# Designing a minibinder for a DUF3800 domain-containing protein

How does a small helical protein settle onto a surface that is partly greasy and partly charged? This site on an Actinomycetes DUF3800 domain-containing protein mixes nonpolar strand residues with arginines and glutamates, and any charged group that a binder covers must give up some of its water.

The target sequence is: MSGELVFVDETKARDYLVVAVAIATSDIRAARSVIRQLTLPGQPRLHMKKENESRKRQILDGIVRLQPSVTVYRGDALLRTDLARRERCLRALVADCVRDQRGALLLERDETIVSRDRQWLIEASRDAGAPGFSYRHESASSEPLLAIPDALAWAWARGGDWRRRCTGLITGIVDA

The starting design, a 65-residue minibinder, is: MSKYEGDSPKERREWERDVADEARLAEESLEAYEAYVKKHGAGSDEAQHVLEAFIFDSILLSALL

The predicted pose of the binder on its target:
């Protein structure tokens, strides 16, 4: 079956965005090694917004070399809440994953929203008729690959040269 | 055996830890699923959420091996 895993993060520093990063299963081990090498001694995780500008460039360069496939989901500004924007983005993401035969999704765990995420994900997978679609929530300290959507979400939201550095990875921009 | 020939001893130890961690998570998820089935029923949303986590853990473990 599909040889890709999808790693997800959000940002709301500017527009509400959900960033989905697809990585081939054959690349998972190497990708983890790259992220661990970029992580400084004593850091529990690589977290883009806490890095200085030189480190941010280094991190993005390492991620670009991995060549993951990236989709950006934009939340609708006309909705009342970021939770509503998140629901729309996640439902669109699941539909796209099913269409593209990407059957495994990992999201950063946030205890304040995990119950809502789970309900939305199960409903969306049922709506898409998704046999074999799976999902898991995990902390960024336990799953280093969550650093990739974190960095890309930061760069895309920041715009300008930061966005240009990751444009070549973008395979879709979706207004959810 | 690792699919990356020439792994350093450090890379080999990291891989071994990753495999062990994912195997443990898959086992924990399966045990949780069995418990949730008894508590809520096999068709319940509660049991389904845990089943999806177990399936993910299994896929990730397979990707590491």
């Amino acid at each position: 079956m599909s040889g890709e895993l999808v790693f997800v993060d959000e940002t709301k520093a500017r527009d509400y965005l959900v960033v989905a990063v697809a990585i081939a299963t054959s690349d998972i081990r190497a990708a983890r090694s790259v992220i661990r090498q970029l992580t400084l001694p004593g850091q529990p995780r690589l977290h883009m917004k806490k890095e200085n500008e030189s480190r941010k460039r280094q991190i993005l360069d390492g991620i670009v070399r991995l060549q993951p496939s990236v989709t950006v989901y934009r939340g609708d500004a006309l909705l009342r809440t970021d939770l509503a924007r998140r629901e729309r983005c996640l439902r669109a993401l699941v539909a796209d994953c099913v269409r593209d035969q990407r059957g495994a999704l990992l999201l950063e765990r946030d205890e304040t929203i995990v119950s809502r995420d789970r309900q939305w994900l199960i409903e969306a997978s049922r709506d898409a008729g998704a046999p074999g679609f799976s999902y898991r929530h995990e902390s960024a300290s336990s799953e280093p690959l969550l650093a990739i959507p974190d960095a890309l979400a930061w760069a895309w939201a920041r715009g300008g040269d930061w966005r240009r550095r990751c444009t070549g990875l973008i395979t879709g921009i979706v207004d959810a | 055996m690792s699919k990356y020939e020439g792994d350093s001893p450090k890379e080999r130890r990291e891989w071994e830890r990753d495999v062990a961690d994912e195997a443990r998570l898959a086992e924990e998820s399966l045990e949780a699923y069995e418990a949730y089935v008894k508590k809520h029923g096999a068709g319940s949303d509660e049991a389904q959420h845990v089943l999806e986590a177990f399936i993910f853990d299994s896929i990730l473990l397979s990707a590491l091996l």

The binder meets the target through an N-terminal loop and two helices. Every structure and every effect on binding described here is a computational prediction, not a measurement.

## The loop and the middle of helix 2

What does Y4N do to binding?

Prediction: Nothing notable; modelled binding holds steady. In the binder's loop, Y4 rests against target R29, and the smaller asparagine hydrogen-bonds to the same arginine. One kind of contact appears to stand in for the other. The starting design remains the best design so far.

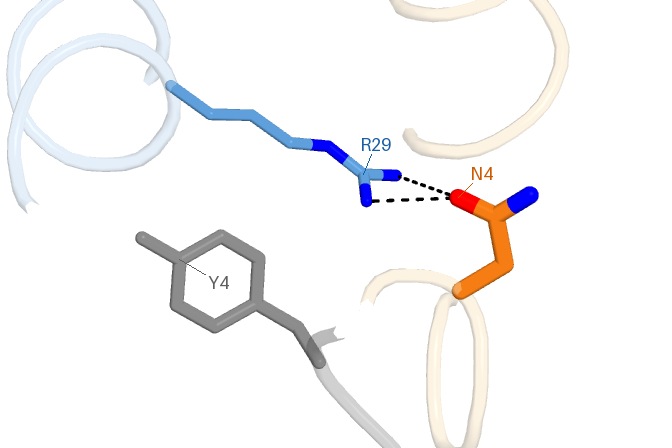
Y4N beside target R29, with the old binder laid onto the new pose; close-ups show the old side chain in gray, the new one in orange and target residues in blue. The close-ups each come from a single predicted structure, whose polar contacts are dashed; the description keeps to bonds found in a majority of the models.

How would H49N and F56W together change the interaction with the target?

Prediction: They would be expected to weaken it greatly. On binder helix 2, H49 lies against target R118 and I122 and hydrogen-bonds to Y135, while binder F56 covers the target's strand residues A104, L105, L106 and R136. The mutant cannot be placed reliably on the target, so no new contacts explain the loss. Neither substitution is kept.

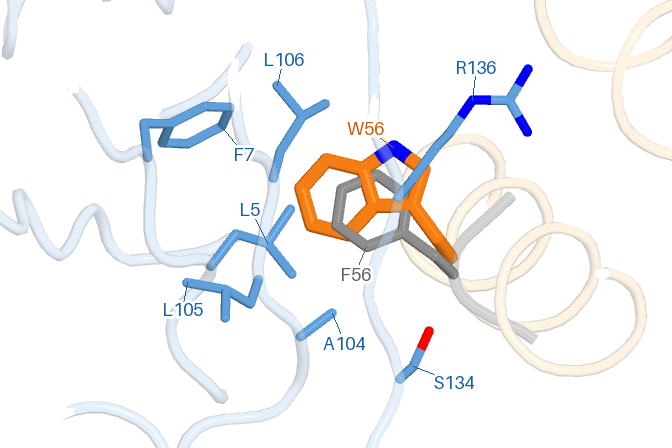
F56W with target L5, F7, A104, L105, L106, S134 and R136.

Suppose Y4D and F56W are present. Does the design become a poorer binder?

Prediction: Yes, it is computed to be poorer. Binder D4 adds a salt bridge to the contact with target R29. W56 keeps the phenylalanine's partners, reaches target F7 and Y135, and hydrogen-bonds to the L105 backbone, although binder A53 loses touch with target R136. The added contacts do not explain the decline. The larger ring may fit less comfortably, but it is not tested alone, and the pair is dropped.

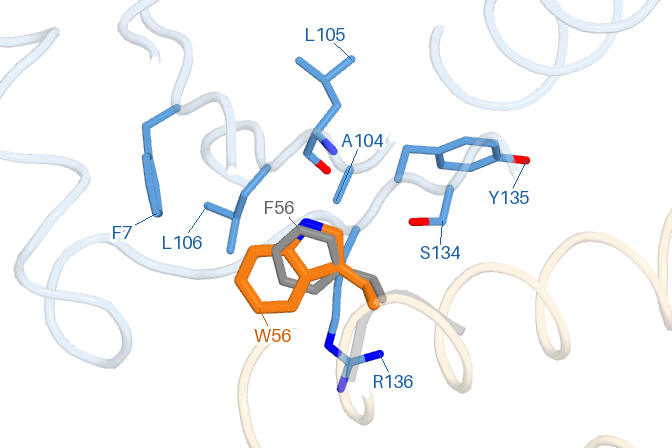
F56W among target F7, A104, L105, L106, Y135 and R136.

What does H49N alone do to binding?

Prediction: It weakens modelled binding. The shorter asparagine only grazes target R118 and Y135, giving up the hydrogen bond and the contact with I122. Binder Q48 also leaves target I122, and binder A53 leaves target R136, suggesting that histidine helps seat helix 2 in this design. The loss is smaller than with H49N and F56W together, which implies that the tryptophan adds its own cost. H49 stays.

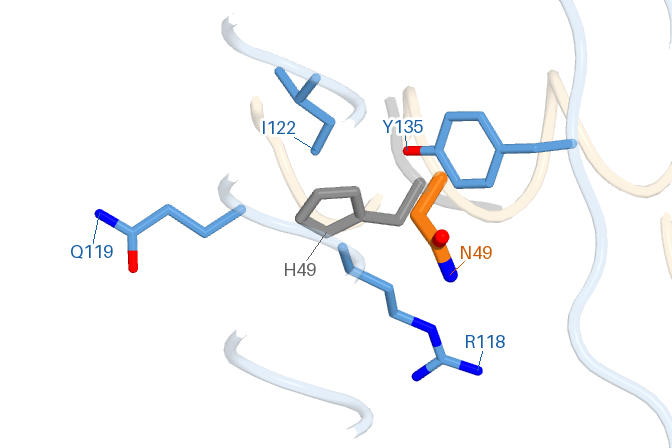
H49N near target R118, Q119, I122 and Y135.

## Around target R29 and R136

How would W15E change the interaction with the target?

Prediction: It likely wouldn't change it. W15, on binder helix 1, leans on target R29, and glutamate replaces that packing with a salt bridge. Arginine offers both a broad surface and a positive charge, which may be why either partner serves. The starting design is retained.

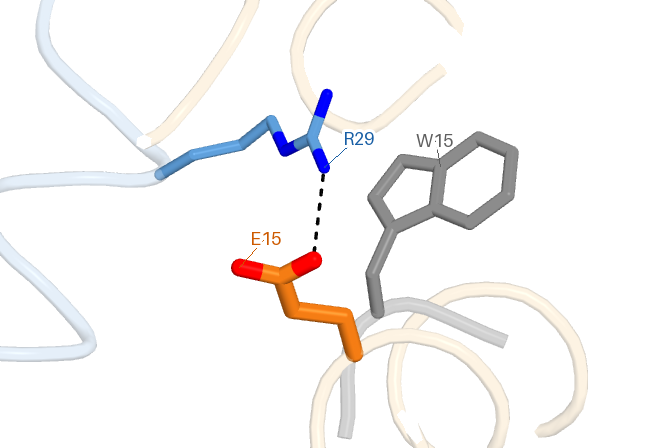
W15E next to target R29.

Suppose the binder carries D57Q and I59Y. Would it hold the target less well?

Prediction: Yes, a weaker hold is expected. Binder D57 forms a salt bridge with target R136, which the neutral glutamine hardly reaches. Binder position 59 moves from target A104 to M1 and T25. The pose shifts, and binder H49 loses its contacts with target I122 and Y135. The lost charge, the bulkier ring or both could be responsible, and neither substitution goes forward.

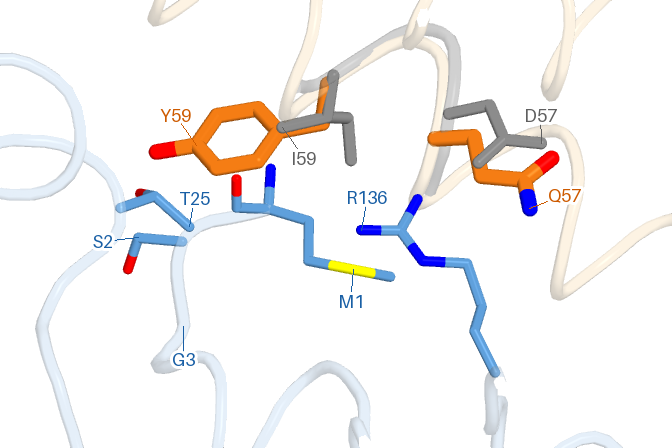
I59Y and D57Q with target M1, T25 and R136, the old binder laid onto the new pose.

What does A53E do to binding?

Prediction: It strengthens modelled binding. Alanine on binder helix 2 simply touches target R136. Glutamate keeps that contact and forms salt bridges with both R118 and R136 of the target, while binder F56 gains contact with target Y135. An acid long enough to reach both arginines plausibly accounts for the gain. This mutant becomes the best design so far.

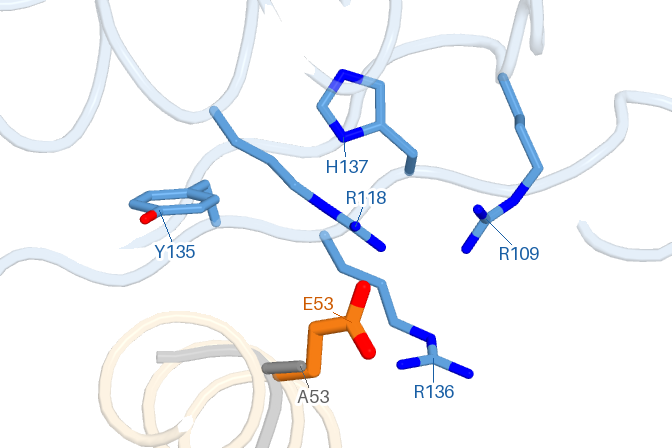
A53E with target R109, R118, Y135, R136 and H137.

## The target's strands and flanking helices

How would E52P with F56M alter the interaction?

Prediction: The pair would be expected to weaken it. Binder E52 lies against target S134 and Y135, and proline keeps only Y135. Binder M56 touches everything the phenylalanine does, but binder H49 loses its packing against target R118, as do E53 and D57 against target R136. Proline may distort helix 2, and flexible methionine may be a poor replacement for a flat ring. Both are set aside.

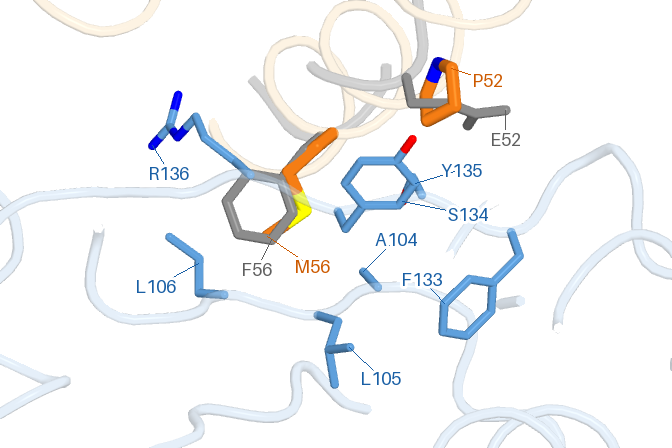
F56M and E52P with target A104, L105, L106, S134, Y135 and R136.

Suppose D18E and D45N are introduced. Is the result a poorer binder?

Prediction: Yes, it is modelled as a poorer one. Binder E18 preserves the aspartate's salt bridges with target R32 and R36. At binder position 45, a salt bridge with target R126 becomes a hydrogen bond, and binder Y4 also slips off target R29. The cost could lie in the longer acid or in the missing charge. Both aspartates stay.

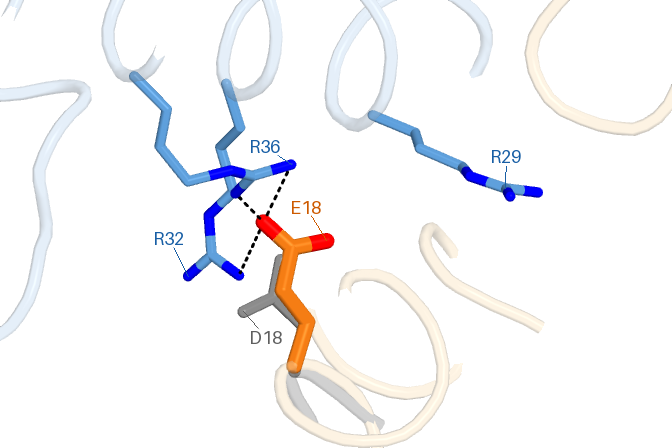
D18E beside target R29, R32 and R36.

What do E52M and L60K do to binding?

Prediction: They strengthen computed binding. Binder M52 meets target S134 and Y135 as the glutamate does, but a nonpolar side chain may suit the tyrosine ring better. Binder L60 only brushes the target, whereas lysine forms salt bridges with target E138 and E143, at the price of approaching the positive R32. Both substitutions join A53E in the best design so far.

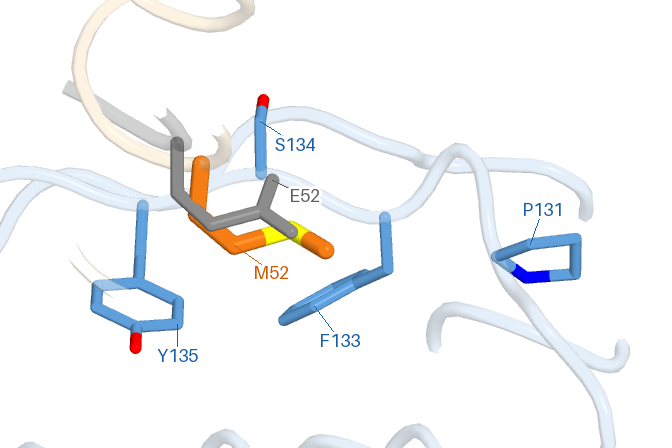
E52M with target P131, F133, S134 and Y135.

Suppose W15H is combined with the reversal K60L. Would binding suffer?

Prediction: No, it is expected to be about as good as before. Binder H15 rests on target R29 as the tryptophan does, while L60 gives up the salt bridges with target E138 and E143. This hints that M52 supplies much of the preceding gain, though W15H clouds the comparison. The best design so far keeps W15 and K60.

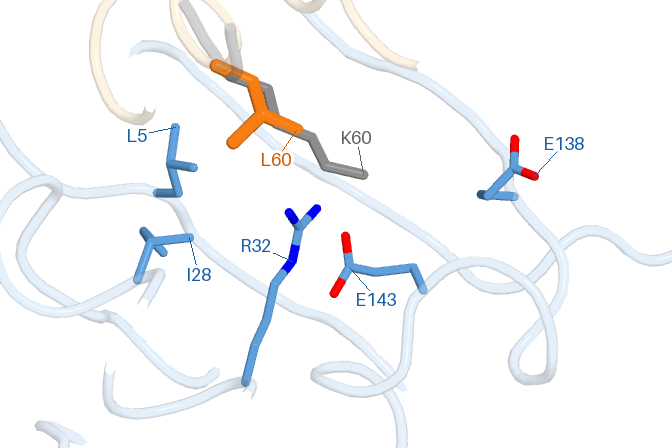
K60L among target L5, I28, R32, E138 and E143.

How would E5N and D18L change the interaction with the target?

Prediction: They would weaken the modelled interaction sharply. Binder E5, in the loop, scarcely meets target R29, but binder D18 pairs with target R32 and R36. No dependable pose emerges for the mutant. Leucine cannot form those salt bridges, making D18L the likelier cause, although it is not tested alone. Neither substitution is kept.

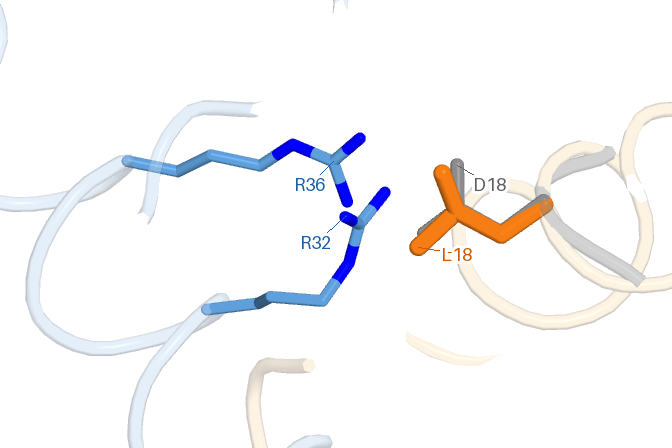
D18L beside target R32 and R36, with the mutant laid onto the earlier design's pose.

Suppose H49N is made now, with M52, E53 and K60 in place. Does the design become a poorer binder?

Prediction: No, predicted binding is about the same. Asparagine loses the histidine's contact with target I122, but this time it stays against R118 and keeps the hydrogen bond to Y135. The intervening substitutions may steady helix 2 enough for a shorter side chain to serve. The best design so far still carries H49.

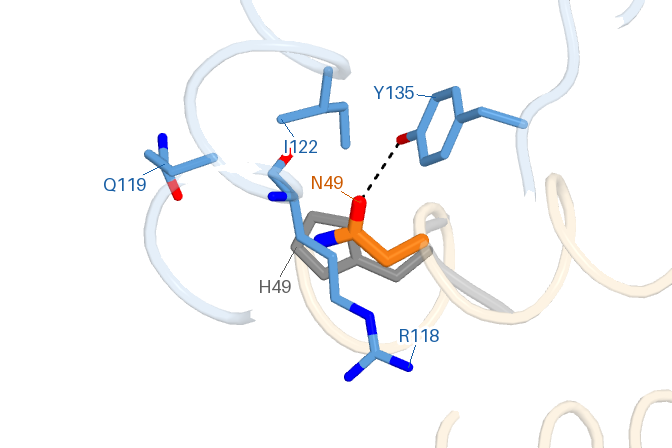
H49N with target R118, Q119, I122 and Y135.

## The edges of the site

What do L25Q and I55R do to binding?

Prediction: They strengthen modelled binding. L25, on binder helix 1, has no lasting target contact, while glutamine lies against target R136 and hydrogen-bonds to E138. On helix 2, I55 touches target S134, whereas the longer arginine reaches a target loop, resting on G132 and hydrogen-bonding to the P131 backbone. Binder M52 loses target S134. Either new hydrogen bond could contribute, and both substitutions enter the best design so far.

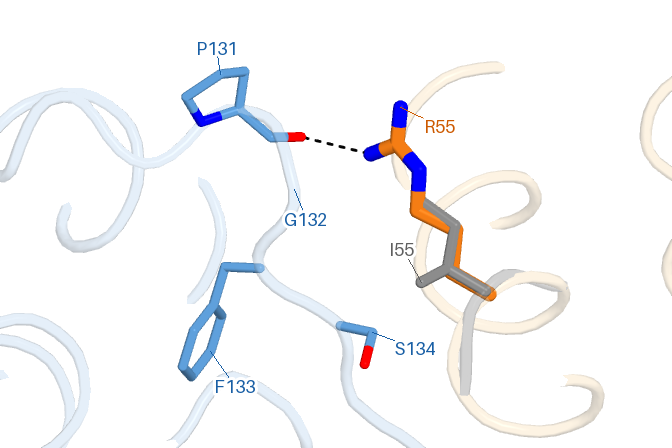
I55R beside target P131, G132, F133 and S134.

How would D7L and E22A affect the interaction?

Prediction: They would likely leave it unchanged. In the binder's loop, L7 trades a salt bridge with target R29 for packing. A22 removes a binder acid close to target E138, but binder K60 also loses its salt bridge to that glutamate. Relieved repulsion and lost attraction may roughly cancel. The pair is not adopted.

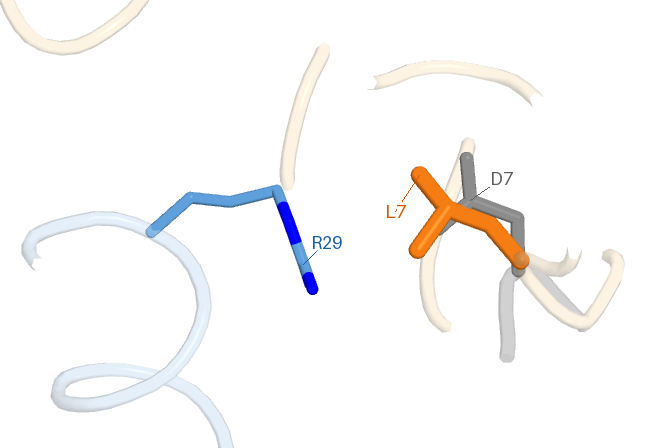
D7L next to target R29.

## Helix 2 along target Y135 and R136

Suppose E53F and L64Y are present. Would this be a poorer binder of the target?

Prediction: Yes, it is computed to be much poorer. Binder F53 lies on target Y135 and R136 but cannot replace the salt bridges with R118 and R136. Binder Y64 turns a glancing contact into packing on target I28 and R32, with a hydrogen bond to the latter, while binder K60 loses its bridge to target E138. The lost charge pairs probably outweigh the added packing, though the tyrosine may share the blame. Both substitutions are dropped.

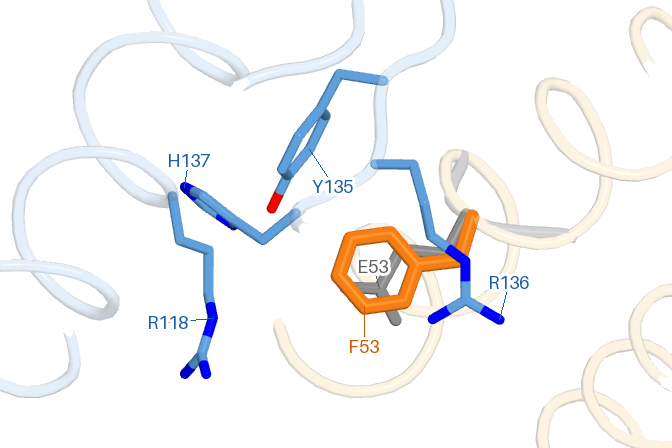
E53F with target R118, Y135, R136 and H137.

What do M52V and E53M do to binding?

Prediction: They weaken modelled binding. In the best design so far, M52 touches target I122, F133 and Y135; valine, shorter and less suited to a helix, exchanges I122 for G132. Binder M53 still meets target R136 but forms no salt bridges, and binder R55 loses its hydrogen bond to target P131. The result again points toward the acid at position 53 without isolating it. M52 and E53 stay.

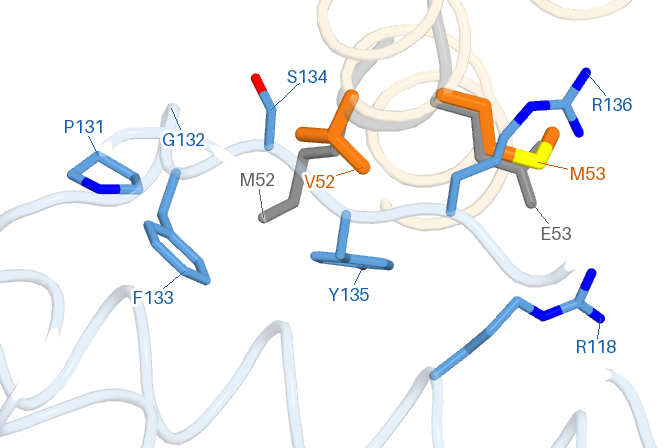
M52V and E53M with target R118, P131, G132, F133, Y135 and R136.

How would D7N and M52I change the interaction with the target?

Prediction: Little or no change is expected. Binder N7 lets go of target R29, suggesting that the aspartate's salt bridge is dispensable. Binder I52 keeps target I122 and Y135 and swaps F133 for S134, so isoleucine seems able to do much the same job as methionine. The best design so far stands.

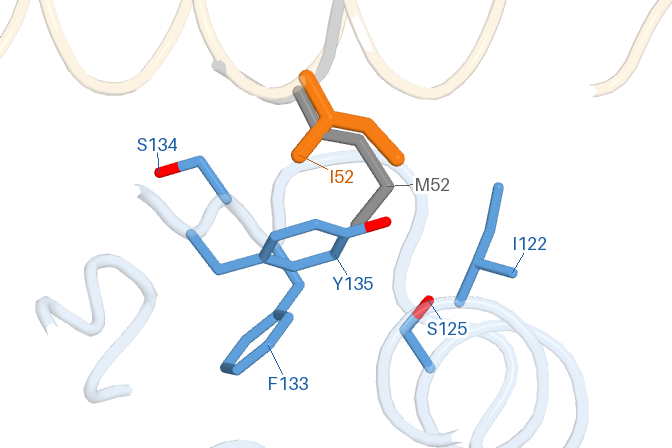
M52I with target I122, S125, F133, S134 and Y135.

## The whole interface

The best design overall carries L25Q, E52M, A53E, I55R and L60K. It is predicted to bind far better than the starting design, and its interface is modelled with confidence.

Its sequence is: MSKYEGDSPKERREWERDVADEARQAEESLEAYEAYVKKHGAGSDEAQHVLMEFRFDSIKLSALL

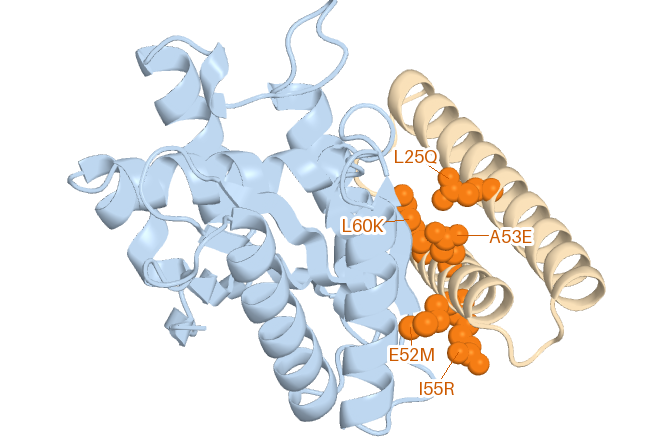
The final complex, with the target in pale blue, the binder in pale orange and side chains that differ from the start as orange spheres.

What does this target want from a binder?

The predictions favor nonpolar packing on the target's strands, surrounded by acids that meet its arginines. The clearest case is binder E53, which pairs with target R118 and R136. Binder D18, D45 and D57 also appear worth keeping, though that evidence comes from paired substitutions. For the packing, the favored binder has phenylalanine at 56, isoleucine at 59 and a sizeable nonpolar residue, methionine or isoleucine, at 52. Binder Q25 and R55 are favored as a pair, adding hydrogen bonds at the edges.

Binder positions 4, 7 and 15, which face target R29, seem tolerant. The salt bridges of binder K60 appear optional, and H49 matters in the starting design but little once M52, E53 and K60 are present. The predictions argue against nonpolar replacements for the binder's acids at 18 and 53, and for caution with proline in helix 2 or larger rings at 56 and 59, even where those rings make new contacts.